The nanobody in this example covers a mostly helical surface of uteroglobin from microbats (Microchiroptera), where hydrophobic and aromatic side chains lie among histidines and charged residues.

Target sequence: MKLALSLLLVTLALCCSDANAKTCPALQNEARAFLLDIKPLFHSILKTFPAPEPAYHSTMAVKYCVDRMSFSNRHKIYDVVEAIVDKCNE

Starting nanobody: QVQLQESGGGLVQAGGSLRLSCAASGSLSSNNYMGWYRQAPGKQRELVAAIENDGNTAYANSVKGRFTISRDNAANTVYLQMNSLKPEDTAVYYCNVWNYRTPFRFTEYWGQGTQVTVSS

Structure prediction before any mutation:
Amino acid sequence: MKLALSLLLVTLALCCSDANAKTCPALQNEARAFLLDIKPLFHSILKTFPAPEPAYHSTMAVKYCVDRMSFSNRHKIYDVVEAIVDKCNE
Amino acid sequence: QVQLQESGGGLVQAGGSLRLSCAASGSLSSNNYMGWYRQAPGKQRELVAAIENDGNTAYANSVKGRFTISRDNAANTVYLQMNSLKPEDTAVYYCNVWNYRTPFRFTEYWGQGTQVTVSS
């Protein structure tokens, strides 16, 4: 599993190097809602993005699973996301 | 299978208050949430407030501090207390329920809507 974590970190680094100089605020708002907001608020934000209905269904199933983590752990994950976004915007 | 009945809408003067109720008939699992959406003429339906079965709430920014959502789990009923009403709150208010039986098996239910009109 250490290899899988290493591959994830390399993949995130490559995504940052390919991004525009600034990250879209709408994407950061969606990530916050996914990790930290309750399901109905996240769902309302998700619906502002055009997608097929099965994509919304699958995303809400994942949100159900995310919400079984403690708020403290979800917040730590968001702190990492925020740090990555800050580095990409430098 | 689950039927939603809204009540409590009507005409009110600006600065007034209304309390909406929505009763769910039928059975809900222990993992659900209830909420209120609204749709003004010519606008998209938007979330107003929602409450999970454990009591966690969320509100649209436009209603924070004025509206309070609550629920009675024994009666499967959600309430929306709307205070300090403004003309821009005029809309049809819809009750909404999401009921999860498993992470991948859930059903969304909608009420018929109740009109709220706030005159200046």
């Amino acid at each position: 599993m250490k290899l899988a974590l290493s591959l994830l970190l390399v993949t995130l680094a490559l995504c940052c190097s390919d991004a525009n100089a600034k990250t879209c605020p709408a994407l950061q708002n969606e990530a916050r809602a996914f990790l930290l907001d309750i399901k109905p608020l996240f769902h309302s934000i998700l619906k502002t993005f055009p997608a097929p209905e099965p994509a919304y269904h699958s995303t809400m199933a994942v949100k159900y699973c995310v919400d079984r983590m403690s708020f403290s752990n979800r917040h730590k994950i968001y702190d990492v996301v925020e740090a990555i976004v800050d580095k990409c915007n430098e | 299978q689950v039927q939603l009945q809204e009540s409590g809408g009507g005409l009110v003067q600006a600065g007034g208050s209304l309390r909406l109720s929505c009763a769910a008939s039928g059975s809900l699992s222990s993992n659900n949430y209830m909420g209120w959406y609204r749709q003004a003429p010519g606008k998209q339906r938007e979330l107003v407030a929602a409450i999970e079965n454990d009591g966690n709430t969320a509100y649209a920014n436009s209603v924070k501090g004025r509206f309070t959502i609550s629920r009675d789990n024994a009666a499967n009923t959600v309430y929306l207390q709307m205070n300090s009403l403004k003309p821009e709150d005029t809309a049809v208010y819809y009750c909404n329920v999401w009921n999860y039986r498993t992470p991948f098996r859930f059903t969304e239910y909608w009420g018929q809507g109740t009109q709220v009109t706030v005159s200046s």

One part of this target surface runs from Ile38, in a loop, through Lys39, Pro40, Leu41, His43, Ser44 and Lys47. The other spans Tyr56 to Asp67 and includes His57, Met60, Ala61, Tyr64 and Cys65. Numbering is sequential along each chain and follows no antibody scheme.

All structures and binding changes here are computed predictions, not observations. Each mutant is made from and compared with the reference, the best nanobody so far. The first reference is the starting design, which the model cannot place reliably on the target.

## Mutant 1: position 100

The mutation is tyrosine 100 to phenylalanine, in CDR3, the third binding loop. What Tyr100 touches is unknown. For this mutation, the model expects binding to fall, so the reference stays. Only a hydroxyl is removed, which suggests that a polar group on the ring is useful, although no partner can be identified.

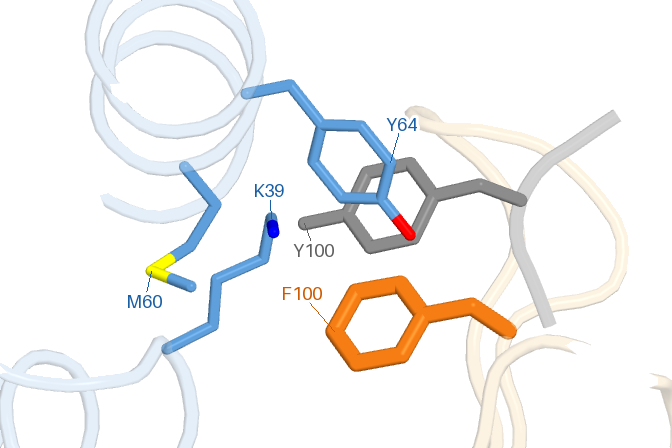
Tyrosine 100 to phenylalanine, with the old side chain in gray, the new one in orange, and target Lys39, Met60 and Tyr64 in blue. These views use one predicted model apiece and draw its polar contacts as dashes; only those that persist from model to model count as bonds in the text.

## Mutant 2: position 52

Glutamate 52 to aspartate shortens an acidic CDR2 side chain whose contacts are uncertain. The predicted interaction is undisturbed by the mutation, and Glu52 is kept. With the charge preserved, its exact reach appears to matter little at this stage.

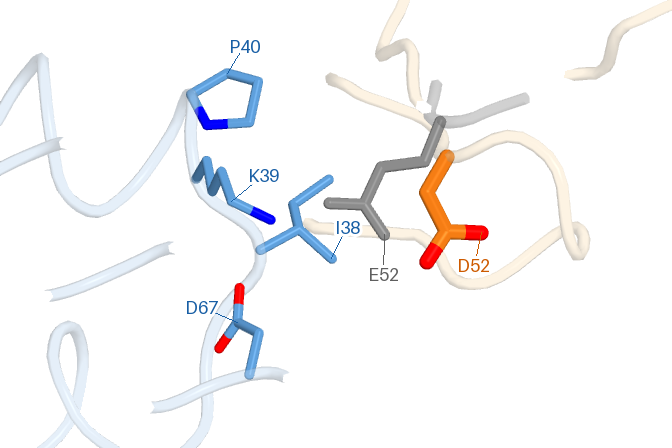
Glutamate 52 to aspartate, with target Ile38, Lys39, Pro40 and Asp67.

## Mutant 3: position 33

Tyrosine 33 to phenylalanine removes a hydroxyl from a CDR1 residue with no established partner. The computed outcome is no real change in binding to the target, and the reference stands. This hydroxyl seems dispensable, unlike that of the nanobody's Tyr100.

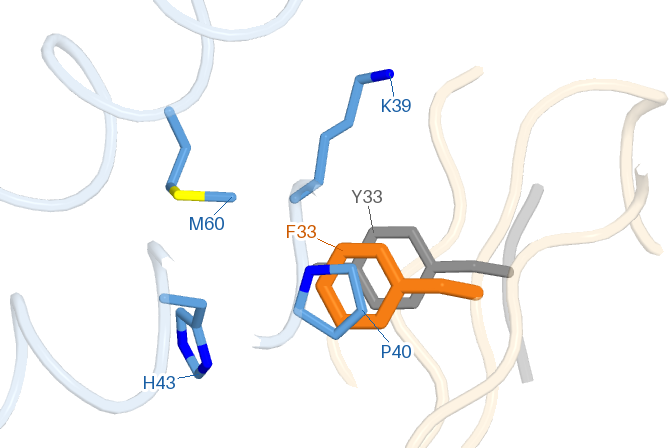
Tyrosine 33 to phenylalanine, with target Lys39, Pro40, His43 and Met60.

## Mutant 4: position 31

Asparagine 31 to methionine replaces a CDR1 amide, its contacts also unknown, with a flexible hydrophobic chain. The model expects binding to hold, and Asn31 stays. Tolerance of such different chemistry suggests that the starting design depends little on this side chain.

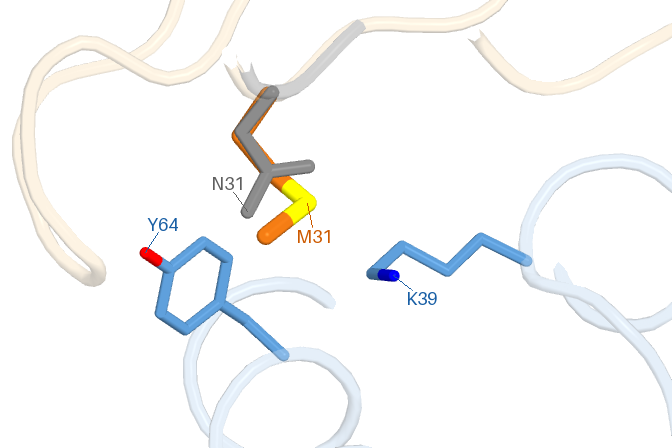
Asparagine 31 to methionine, with target Lys39 and Tyr64.

## Mutant 5: positions 50 and 56

Alanine 50 to leucine and asparagine 56 to isoleucine add branched hydrophobic groups to CDR2. Due to these mutations, the predicted interaction is undermined, and both are dropped. Crowding or the loss of a polar group could be responsible, but there is no dependable structure to distinguish them.

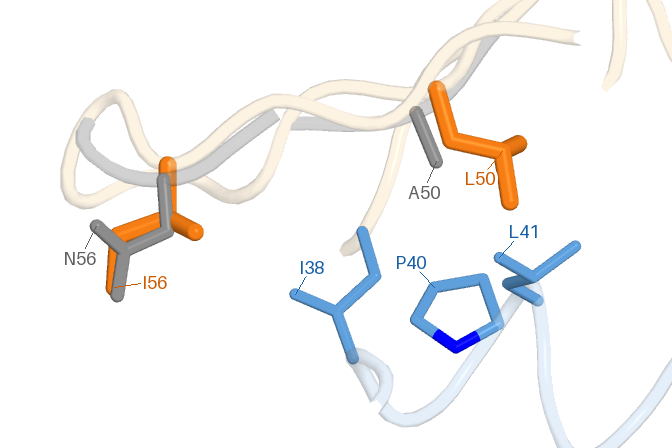
Alanine 50 to leucine and asparagine 56 to isoleucine, with target Ile38, Pro40 and Leu41.

## Mutant 6: positions 33 and 100

Tyrosine 33 to phenylalanine returns, now with tyrosine 100 to histidine. The modelled outcome is no real change in binding, and neither is adopted. Since the first mutation is neutral alone, histidine appears acceptable at position 100. Like tyrosine, and unlike phenylalanine, it offers an aromatic side chain that can donate a hydrogen bond.

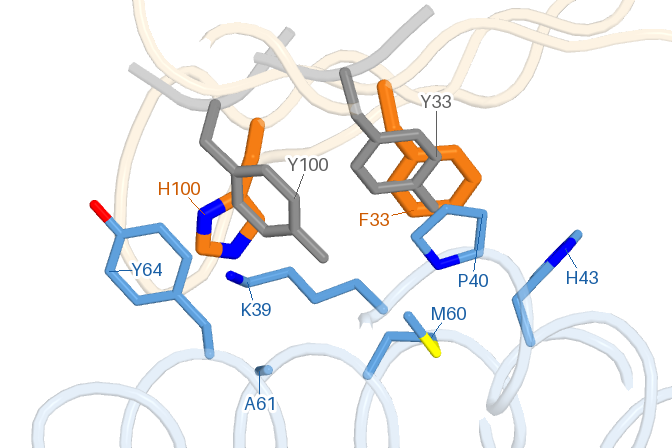
Tyrosine 33 to phenylalanine and tyrosine 100 to histidine, with target Lys39, Pro40, His43, Met60, Ala61 and Tyr64.

## Mutant 7: positions 58 and 106

Alanine 58 to serine in CDR2 and phenylalanine 106 to tyrosine in CDR3 each add a hydroxyl. For this pair, the model expects binding to fall, leaving the reference unchanged. Burying a hydroxyl without a partner is costly, and this may happen at either site.

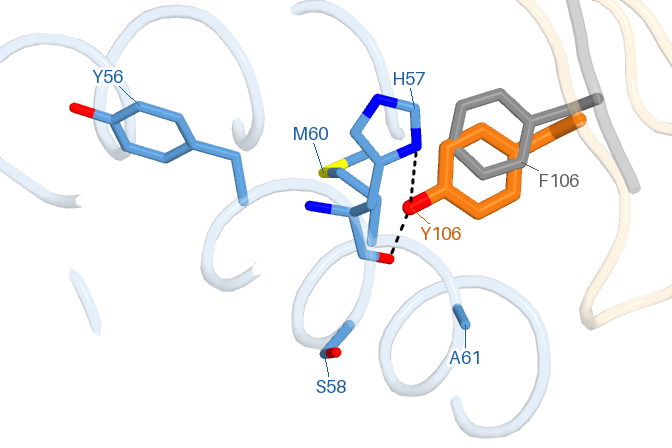
Phenylalanine 106 to tyrosine, with target Tyr56, His57, Ser58, Met60 and Ala61.

## Mutant 8: positions 33 and 106

Tyrosine 33 to arginine puts a positive charge in CDR1 and is combined with phenylalanine 106 to tyrosine. Due to the two mutations, the computed interaction is undermined, and neither is kept. Arginine may be unwelcome on a surface bearing the target's Lys39, but the tyrosine shared with mutant 7 is an equally plausible cause.

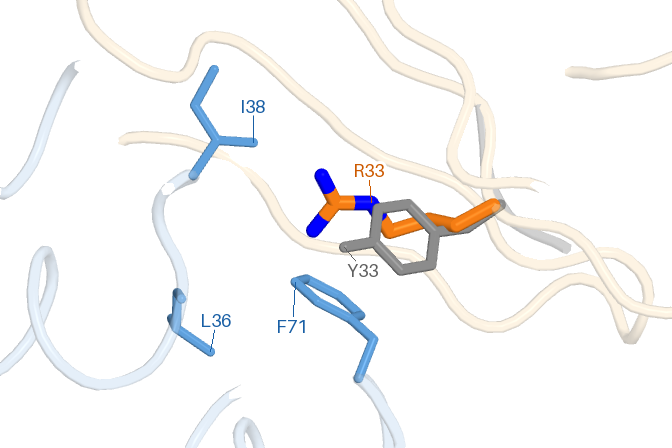
Tyrosine 33 to arginine, with the old binder laid onto the new pose and target Leu36, Ile38 and Phe71 drawn.

## Mutant 9: positions 100 and 108

Tyrosine 100 to valine and glutamate 108 to asparagine take a ring and a negative charge out of CDR3. The predicted outcome is a loss of binding to the target, so the reference stays. This fits a preference for a hydrogen-bonding aromatic residue at position 100, although the missing charge may also count.

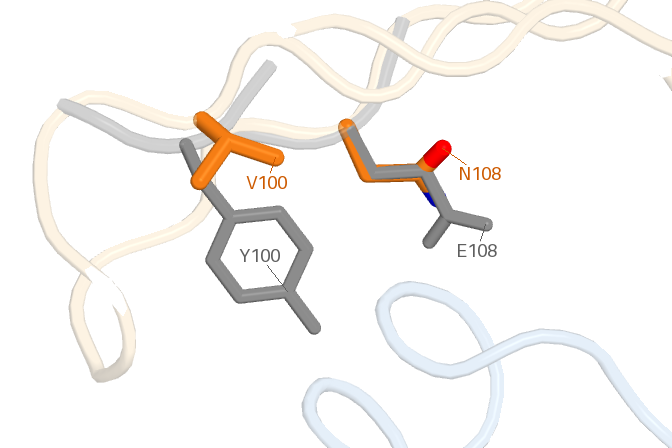
Tyrosine 100 to valine and glutamate 108 to asparagine, with the old binder laid onto the new pose and no target residue near enough to draw.

## Mutant 10: positions 33 and 57

Tyrosine 33 to leucine and threonine 57 to leucine place aliphatic side chains in CDR1 and CDR2. For these mutations, the model expects binding to fall, and both are discarded. The placement of the nanobody remains uncertain, so contacts cannot explain the result.

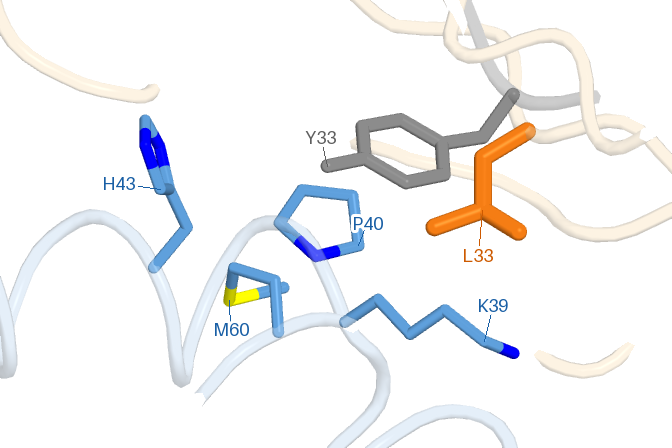
Tyrosine 33 to leucine, with target Lys39, Pro40, His43 and Met60.

## Mutant 11: positions 52 and 58

Glutamate 52 to asparagine and alanine 58 to leucine remove a charge and add bulk in CDR2. The modelled interaction is undermined by this pair, and the reference stands. Because aspartate is tolerated at position 52, the charge may matter there. Alternatively, position 58 may need to stay small and nonpolar, which would also fit mutant 7.

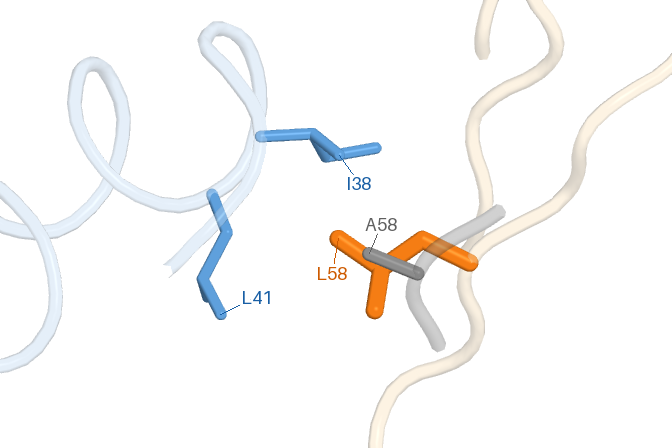
Alanine 58 to leucine, with target Ile38 and Leu41.

## Mutant 12: positions 98 and 100

Tryptophan 98 to leucine and tyrosine 100 to tryptophan redistribute bulk between two CDR3 residues whose contacts are unknown. The predicted outcome is a gain in binding to the target, and this mutant becomes the reference.

The model now places the nanobody with some confidence. Leu98 rests against target Pro40 and His43. Trp100 lies against target Lys39, Met60 and Tyr64 and forms a hydrogen bond to the backbone of Met60. Its indole offers a broad ring and a donor, in keeping with the earlier variants, while the smaller leucine may let the loop settle. Neither mutation is tested alone here, so the credit belongs to the pair.

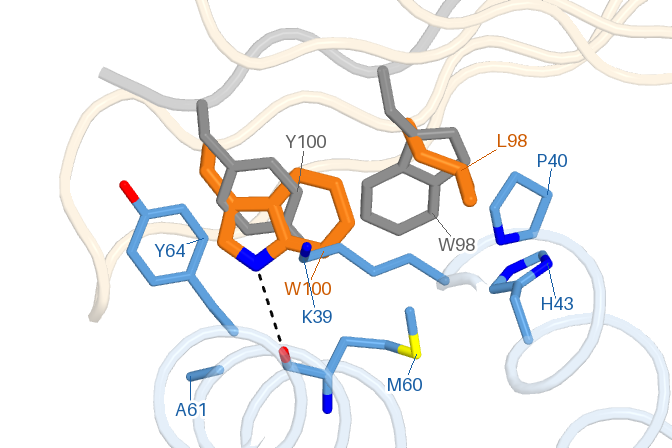
Tryptophan 98 to leucine and tyrosine 100 to tryptophan, with target Lys39, Pro40, His43, Met60, Ala61 and Tyr64.

## Mutant 13: positions 33 and 104

The mutations are tyrosine 33 to aspartate and, in CDR3, phenylalanine 104 to tryptophan. In the reference, Tyr33 lies against target Lys39 and Pro40, while Phe104 only grazes target Ala61. For this pair, the model expects binding to rise sharply, and both mutations enter the reference.

Asp33 forms a salt bridge with target Lys39 and still touches Pro40, while Trp104 sits against target Ala61 and Cys65. Charge pairing and fuller nonpolar contact are both likely contributors, in unknown shares.

Other contacts shift too. The nanobody's Glu52 gains contact with target Ile38 and a hydrogen bond to the Lys39 backbone, and framework Leu47 trades target Pro40 for Ser44. The nanobody's Tyr37 and Trp100 lose their hydrogen bonds to the target backbone at Pro40 and Met60, respectively, so neither bond seems essential.

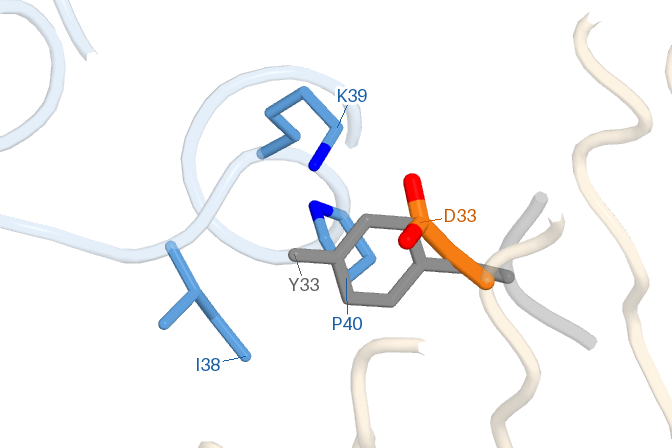
Tyrosine 33 to aspartate, with target Ile38, Lys39 and Pro40.

## Mutant 14: position 106

Phenylalanine 106 to tryptophan enlarges a ring that touches target His43, His57 and Met60. Due to this mutation, the predicted interaction is reinforced, and the mutant becomes the reference.

Trp106 leaves target His43 but stays against His57 and Met60, and it adds hydrogen bonding with His57 that involves the backbones of both residues. Elsewhere, the nanobody's Asn31 loses its packing against target Tyr64, and its Leu98 no longer reaches target Pro40. The indole probably seats the loop well for the new hydrogen bonding. Polarity alone may not suffice, since both mutants with tyrosine here fare worse, albeit with other mutations and an earlier reference.

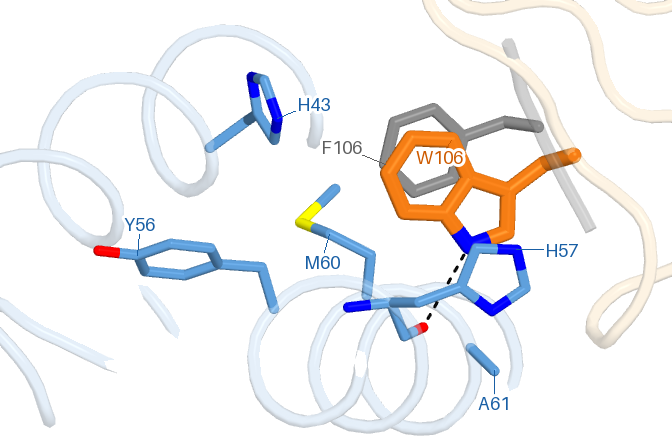
Phenylalanine 106 to tryptophan, with target His43, Tyr56, His57, Met60 and Ala61.

## Mutant 15: positions 57 and 98

Threonine 57 to tyrosine is combined with leucine 98 to tryptophan, which restores the starting residue. Thr57 only brushes target Ile38, and Leu98 rests against target His43. The computed outcome is a large loss of binding, and the reference is retained.

Tyr57 still hardly reaches target Ile38, while Trp98 touches target His43 and Met60. However, the nanobody's Asp33 loses both its salt bridge to target Lys39 and its contact with Pro40, and framework Tyr37 parts from target Ser44. The bulky indole may gain local contact by displacing its neighbours, although a contribution from Tyr57 cannot be excluded.

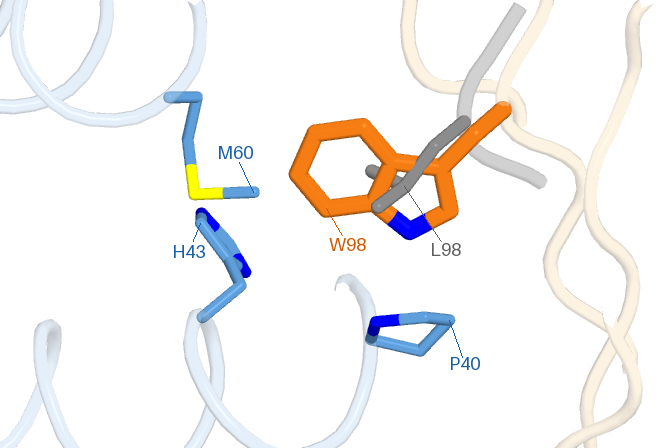
Leucine 98 to tryptophan, with target Pro40, His43 and Met60.

## Mutant 16: positions 56 and 98

The mutations are asparagine 56 to serine and leucine 98 to proline. Asn56 has only glancing contact with target Ile38, and Leu98 again starts against target His43. For this pair, the model expects binding to fall, and neither is kept.

Ser56 remains marginal, and Pro98 makes no consistent contact with the target. New packing of the nanobody's Asn31 and Trp106 against target Tyr64 and His43, respectively, does not compensate. Proline is probably too short to replace leucine and may distort the backbone, but its effect is not isolated.

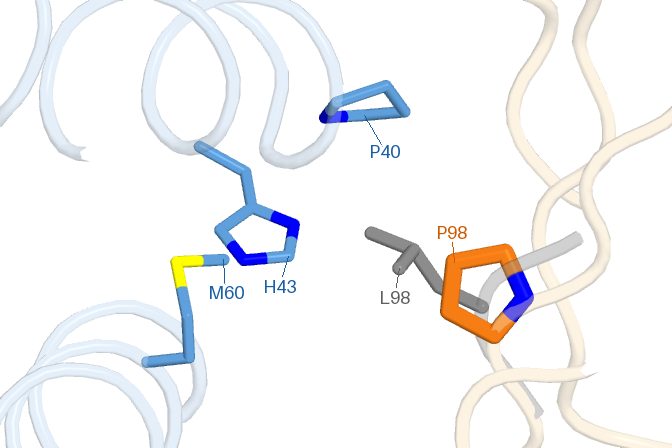
Leucine 98 to proline, with target Pro40, His43 and Met60.

## What this surface asks of a binder

The best design is mutant 14, which differs from the start by Asp33, Leu98, Trp100, Trp104 and Trp106. It is predicted to bind far better than the starting nanobody, with an interface modelled at moderate confidence.

Final nanobody: QVQLQESGGGLVQAGGSLRLSCAASGSLSSNNDMGWYRQAPGKQRELVAAIENDGNTAYANSVKGRFTISRDNAANTVYLQMNSLKPEDTAVYYCNVLNWRTPWRWTEYWGQGTQVTVSS

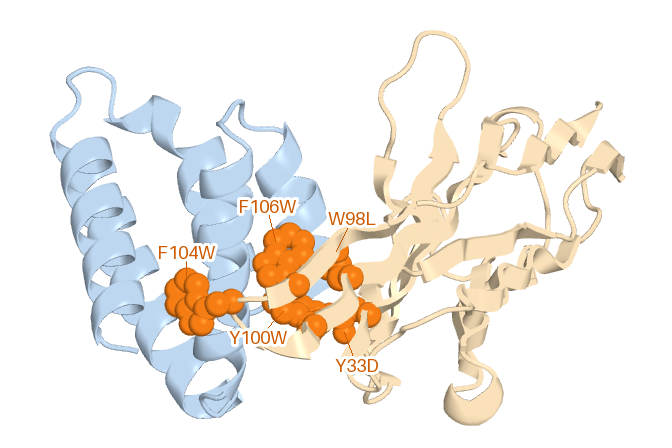
The final complex, with the target in pale blue, the nanobody in pale orange, and side chains that differ from the start as orange spheres.

The predictions favor large aromatic CDR3 side chains along the target's helical stretch from His57 to Cys65. Trp100 covers target Met60 and Tyr64 as well as Lys39, Trp104 meets target Ala61, and Pro103 touches target Tyr64 and Cys65. Trp106, against target His57 and Met60, is the only improvement traced to a single mutation.

They also favor negative charge beside target Lys39, which forms salt bridges with the nanobody's Asp33 and Glu52, although Glu52 lies near the like charge of target Asp67. The nanobody's small Ala50 and Ala58, with framework Leu47, cover the target's nonpolar Ile38, Pro40 and Leu41. A medium-sized aliphatic residue at nanobody position 98 appears to suit target His43.

The predictions argue against phenylalanine at nanobody position 100. Less directly, because the evidence comes from paired mutations, they also advise against valine there, arginine or leucine at 33, tyrosine at 106, larger residues at 50 and 58, removal of the charge at 52, and tryptophan or proline at 98.